# Mutating a minibinder against 8-oxo-dGTP diphosphatase

A tyrosine projects from a strand of the 8-oxo-dGTP diphosphatase of Spirochaetales, offering a binder both an aromatic ring and a hydroxyl group. A 66-residue minibinder is modelled around it. All structures and binding outcomes here are computational predictions, and none comes from an assay.

Target sequence: MSKVSIACIALLNGKILVAHRNPTGQMGGRWEFPGGKVEPGETDKEAVVREIKEEFGITVVYVGKKIAETSFIHNEEKVLLHAYRIYVPHDGIEKKYTLTEHTEYNWIPVEDVAKLNFVDSDLLLYPKVKSYILEELKK

Starting binder: QRERERELTPRERKEFRKELRRKGIDPEYLWREFRREGLSEVEIVRKLRELASGESPEWMRKYARQ

That tyrosine, target Tyr62, touches binder Ile25, Leu51 and Met60. On either side of it, target Val61 and Val63 form backbone hydrogen bonds with binder loop residues Asp26 and Gly24, respectively. Nearby, target Tyr87 meets binder Met60 and Ala64. The starting binder is the first lead, and each design is made from the current lead and compared with it.

## Tyr29→Ser and Ala64→Val

Put simply, Tyr29→Ser with Ala64→Val is predicted to make the binder stick less tightly. In the lead, Tyr29 of helix 2 rests against target Val61 and Pro89 and hydrogen-bonds to His90, while loop residue Ala64 lies against target Tyr87. The variant cannot be placed reliably on the target. Serine may be too short to replace the ring, or valine too bulky for its spot. Neither mutation is kept.

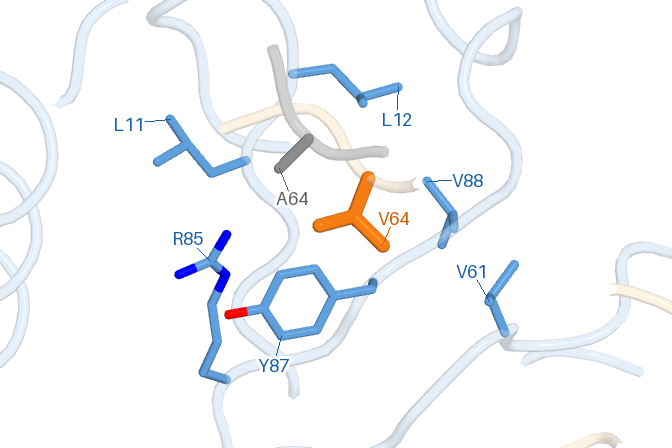
Ala64→Val, with the variant laid onto the earlier pose near target Tyr87 and Val88, showing the old side chain in gray, the new in orange and target residues in blue. These views use one predicted model apiece and draw its polar contacts as dashes; a bond that most other predictions lack is treated as absent in the text.

## Asp26→Ser

Consider Asp26→Ser: predicted affinity is neither clearly raised nor lowered. Serine keeps the backbone hydrogen bond and packing with target Val61 but loses contact with Thr59. The carboxylate therefore seems dispensable, although the lead stays as it is.

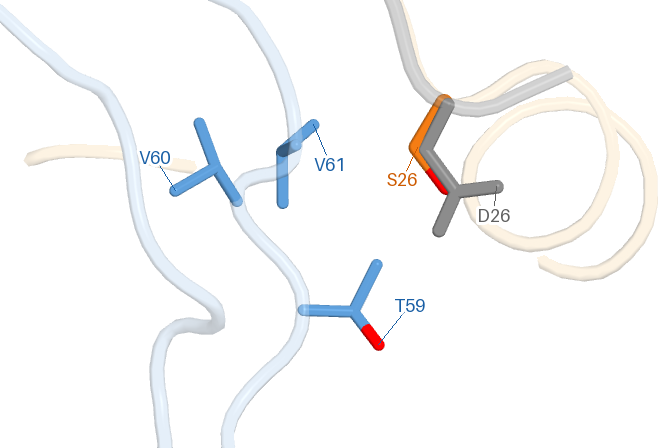
Asp26→Ser beside target Thr59, Val60 and Val61.

## Glu33→Asp and Leu51→Arg

With Glu33→Asp and Leu51→Arg, affinity is expected to sink far below that of the current lead. Glu33 in helix 2 only grazes target His90, whereas Leu51 in helix 3 presses against target Tyr62. No dependable bound arrangement emerges for the variant. Putting a charge into a nonpolar contact is the likelier cause, though the pair does not isolate it. Both are dropped.

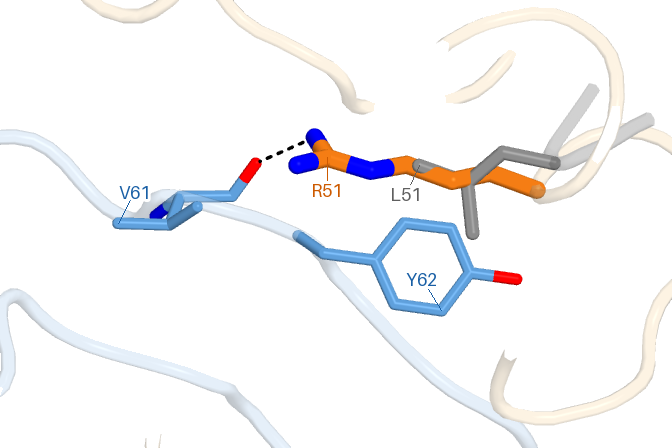
Leu51→Arg beside target Val61 and Tyr62.

## Lys23→Arg

The Lys23→Arg variant shows essentially unchanged binding in the model. Either positive side chain at this helix 1 position merely brushes target Lys45 and Val63. Hydrogen bonds appear elsewhere, from the binder's Arg22 backbone to target Thr43 and from binder Ser56 to target Tyr87, without evident benefit. Lys23 stays.

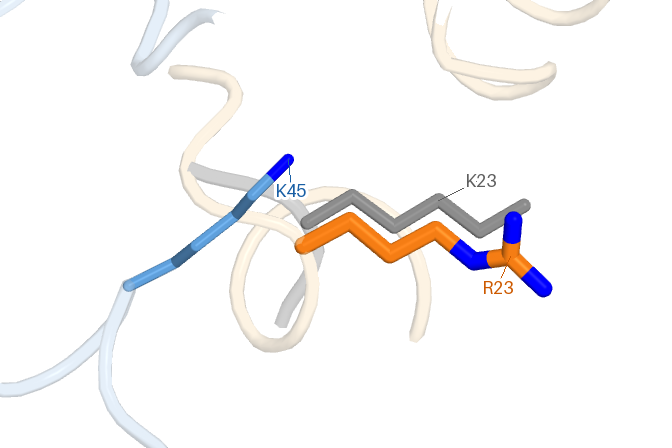
Lys23→Arg beside target Lys45.

## Leu51→Tyr

If Leu51→Tyr is made, the binder is predicted to bind far worse. Leucine fits against target Tyr62, but with tyrosine the binder finds no convincing placement. The larger, more polar ring probably cannot occupy the same space, and Leu51 is retained.

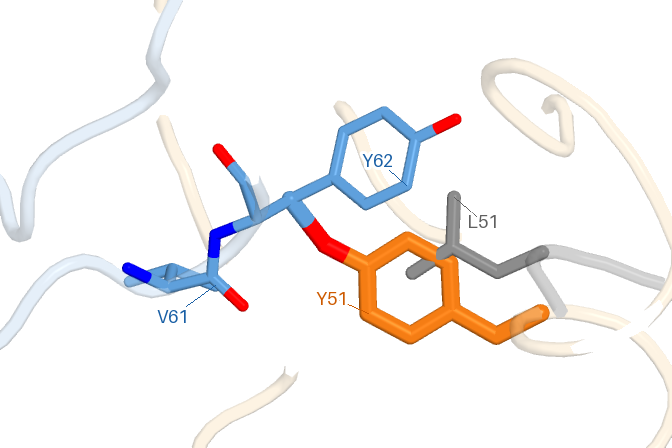
Leu51→Tyr beside target Val61 and Tyr62.

## Asp26→Asn and Ser56→Glu

In short, Asp26→Asn with Ser56→Glu makes the modelled binder stick more tightly. Asn26 loses the packing on target Thr59, preserves the contacts with Val61 and adds a hydrogen bond to the Val60 backbone, plausibly because its amide can donate one where aspartate cannot.

In another binder loop, Ser56 hardly reaches target Tyr62 and Tyr87. The longer glutamate lies against both and hydrogen-bonds to Tyr87, despite the like charge of target Glu136 nearby. Either mutation could account for the gain, and both pass into the new lead.

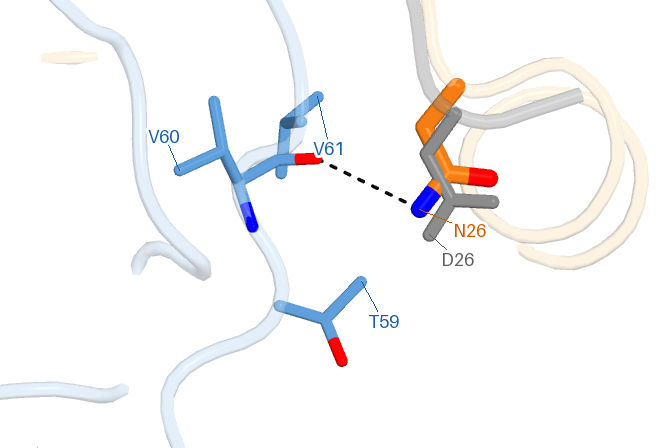
Asp26→Asn beside target Thr59, Val60 and Val61.

## Gly24→Glu and Leu30→Ile

Consider Gly24→Glu with Leu30→Ile. Relative to the current lead, computed affinity is sharply lowered. Glu24 keeps the backbone bond to target Val63 and adds packing against Lys45, Val49 and Val63, but brings its negative charge close to target Glu46. In helix 2, Ile30 touches target Val61 as leucine does.

Charge repulsion, loss of glycine's backbone freedom, or isoleucine's poorer fit in a helix could each be responsible. Added contacts do not guarantee improvement, and the pair is discarded.

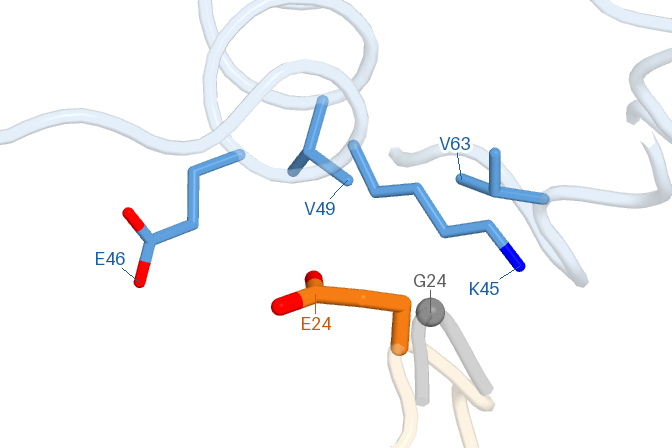
Gly24→Glu among target Lys45, Glu46, Val49 and Val63.

## Leu51→Ile

The Leu51→Ile variant's predicted affinity falls below that of the current lead. Both isomers touch target Tyr62, so the contacts alone do not explain the loss. Isoleucine branches closer to the backbone, which suggests that shape matters here as well as nonpolar character. Leucine stays.

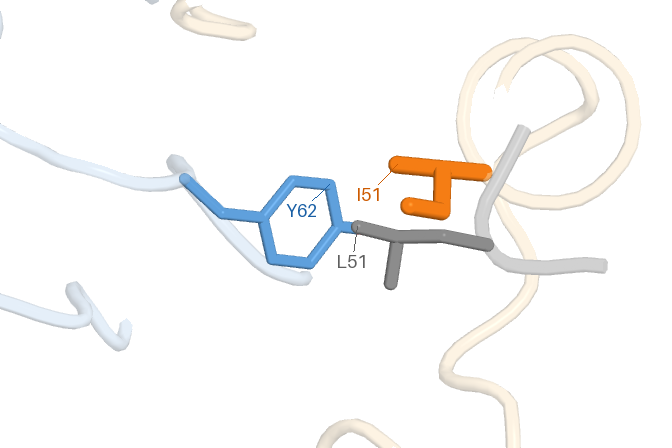
Leu51→Ile beside target Tyr62.

## Glu56→Ile

The Glu56→Ile variant shows poorer computed binding. Isoleucine still meets target Tyr62 and removes the like charge near Glu136, but gives up both the packing and the hydrogen bond with Tyr87. New contacts from binder Tyr29 to target Thr59 and from binder Met60 to target Val61 do not compensate. A polar tip that reaches Tyr87 appears valuable, and Glu56 is kept.

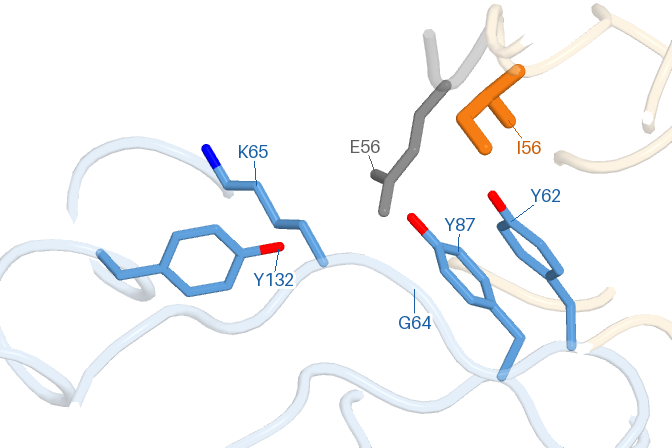
Glu56→Ile near target Tyr62, Lys65 and Tyr87.

## Ile25→Leu and Leu51→Val

If Ile25→Leu and Leu51→Val are made, the binder is expected to bind much worse. Both original side chains lean on target Tyr62, and the variant has no trustworthy bound structure. Reshaping one while shortening the other may undo the fit around the ring, though their effects cannot be separated. Neither is adopted.

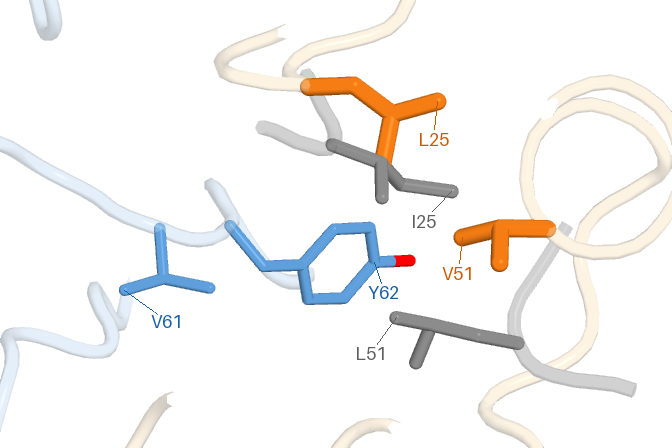
Ile25→Leu and Leu51→Val beside target Val61 and Tyr62.

## Arg65→Ile

Put simply, Arg65→Ile is predicted to tighten the binder's hold. In the current lead, Arg65 of the terminal loop only skims target Asn13. Isoleucine settles among target Leu12, Val88, His90, Ile93 and Trp107, and its backbone hydrogen-bonds to that of Val88. This largely nonpolar patch probably suits a compact hydrocarbon better than a charged chain.

Elsewhere, binder Arg22 gains packing and a backbone hydrogen bond with target Thr43, and binder Lys62 gains a backbone hydrogen bond to target His90. Ile65 joins the lead.

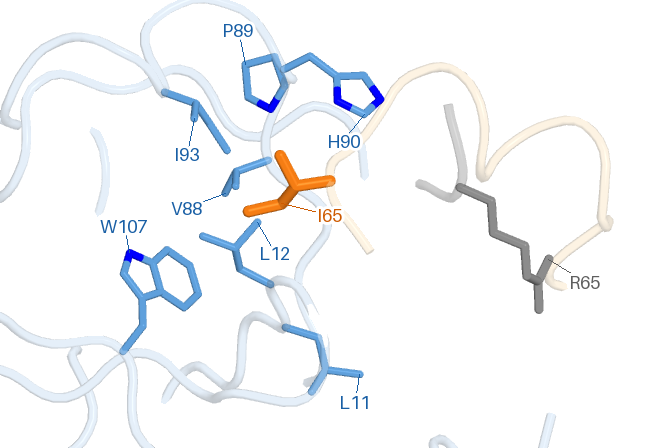
Arg65→Ile, with the old binder laid onto the new pose, among target Leu12, Val88, His90, Ile93 and Trp107.

## Arg22→Glu and Trp59→Tyr

Take Arg22→Glu with Trp59→Tyr: modelled affinity is greatly lowered. Arg22 in helix 1 lies against target Thr43 and Glu46. Glutamate keeps the backbone bond to Thr43 but loses the packing and sets a like charge beside Glu46. Neither aromatic residue at position 59 in helix 4 touches the target steadily, so any effect there is presumably indirect. Binder Ile65 also loses its contacts with target Ile93 and Trp107. Both mutations are rejected.

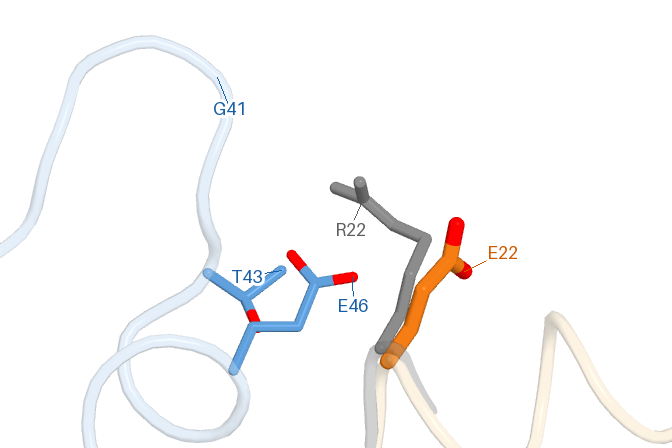
Arg22→Glu near target Gly41, Thr43 and Glu46.

## Arg22→Glu alone

The Arg22→Glu variant's affinity is predicted to drop below that of the current lead. Glutamate now scarcely meets target Thr43 and Glu46, consistent with repulsion between the acids. The loss is smaller than with the pair, suggesting that Trp59→Tyr adds harm in that combination. Arg22 stays.

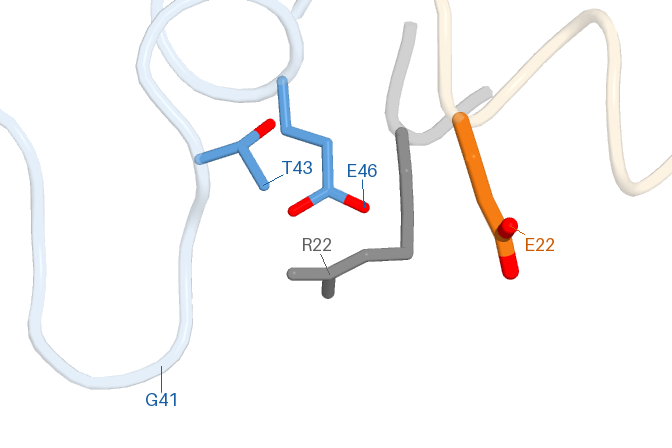
Arg22→Glu as a single mutation near target Gly41, Thr43 and Glu46.

## Trp31→Phe

The Trp31→Phe variant shows weaker predicted binding. Neither ring at this helix 2 position makes lasting contact with the target, so the interface offers no explanation. Tryptophan may support the binder's own fold, and it is retained.

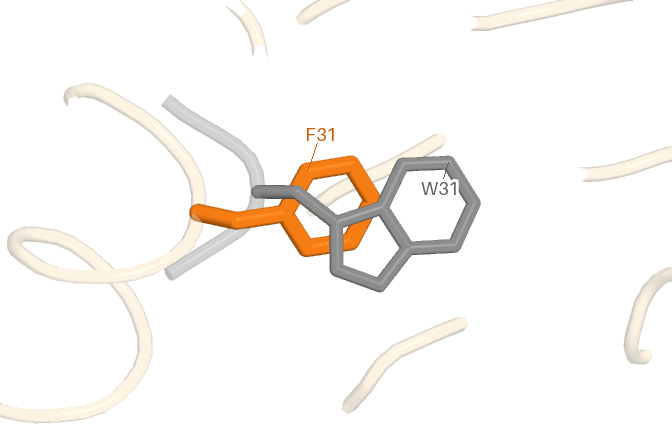
Trp31→Phe, with no target residue close enough to be drawn.

## Lys14→Glu

If Lys14→Glu is made, the binder is expected to bind about equally well. This helix 1 position has no steady target contact before or after, which may be why it tolerates a charge reversal. The lead keeps lysine.

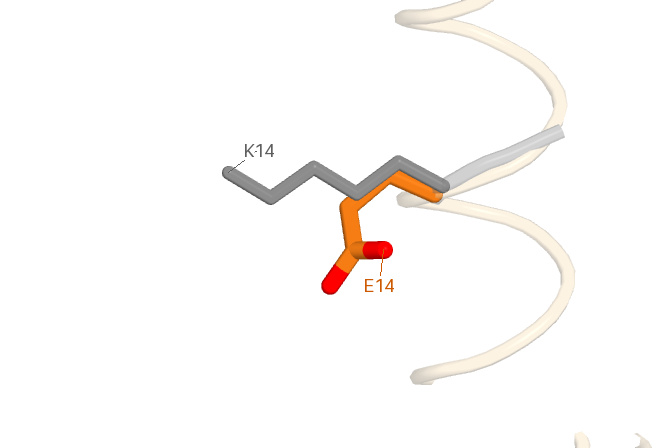
Lys14→Glu, with no target residue near enough to appear.

## Gly54→Ser

In short, Gly54→Ser leaves the modelled binder sticking much as before. Both loop residues make only glancing contact with target Tyr62, and the added hydroxyl gains no evident partner on the target. Gly54 remains.

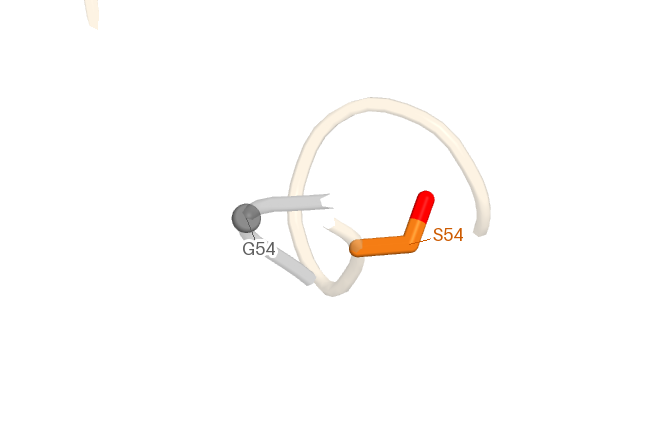
Gly54→Ser, with no target residue within drawing range.

## Pro27→Ala

Consider Pro27→Ala. Relative to the current lead, predicted affinity is raised. Neither residue at this helix 2 position contacts the target steadily, but a salt bridge appears between binder Arg21 and target Glu46. Removing proline's rigid ring may let the preceding loop and helix 1 adjust. The mutation is carried forward.

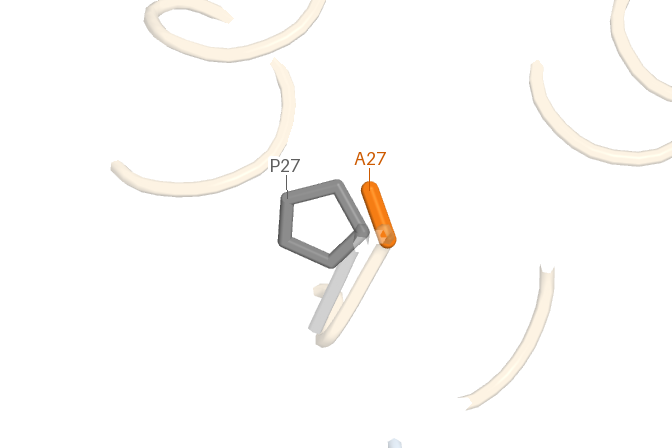
Pro27→Ala, with no target residue close enough to be shown.

## Asp26→Asn, Pro27→Ala, Ser56→Glu and Arg65→Ile together

The best design carries these four mutations. It is predicted to bind far better than the starting binder, and its interface is modelled with confidence.

Final binder: QRERERELTPRERKEFRKELRRKGINAEYLWREFRREGLSEVEIVRKLRELASGEEPEWMRKYAIQ

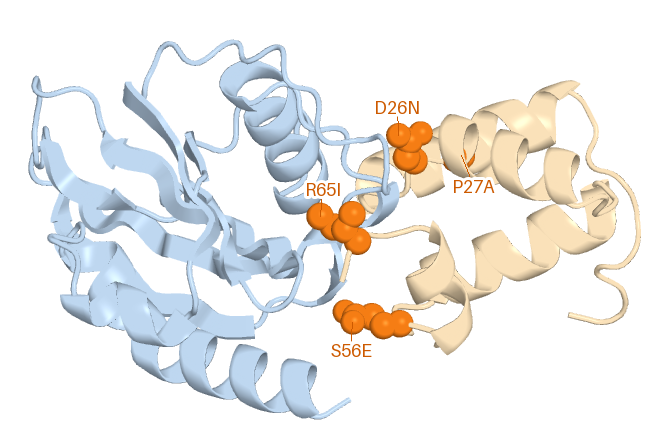
The whole final complex, with the target in pale blue, the binder in pale orange and side chains that differ from the start as orange spheres.

## What this target wants from a binder

The predictions favor a binder loop that pairs its backbone with target Val61 and Val63, here through Asn26 and Gly24. Around target Tyr62 they favor closely fitted nonpolar side chains, supplied by Ile25, Leu51 and Met60, while binder Tyr29 and Leu30 cover target Val61. Position 56 suits a long polar side chain that can hydrogen-bond to target Tyr87, and position 65 a hydrophobic one for the patch at target Leu12, Val88 and Trp107. Binder Arg21 and Arg22 supply positive charge opposite target Glu46.

Away from the interface, the predictions prefer alanine to proline at binder position 27 and tryptophan to phenylalanine at 31. They disfavor enlarging or reshaping binder Leu51, giving up the polar tip of binder Glu56, and placing an acid beside target Glu46.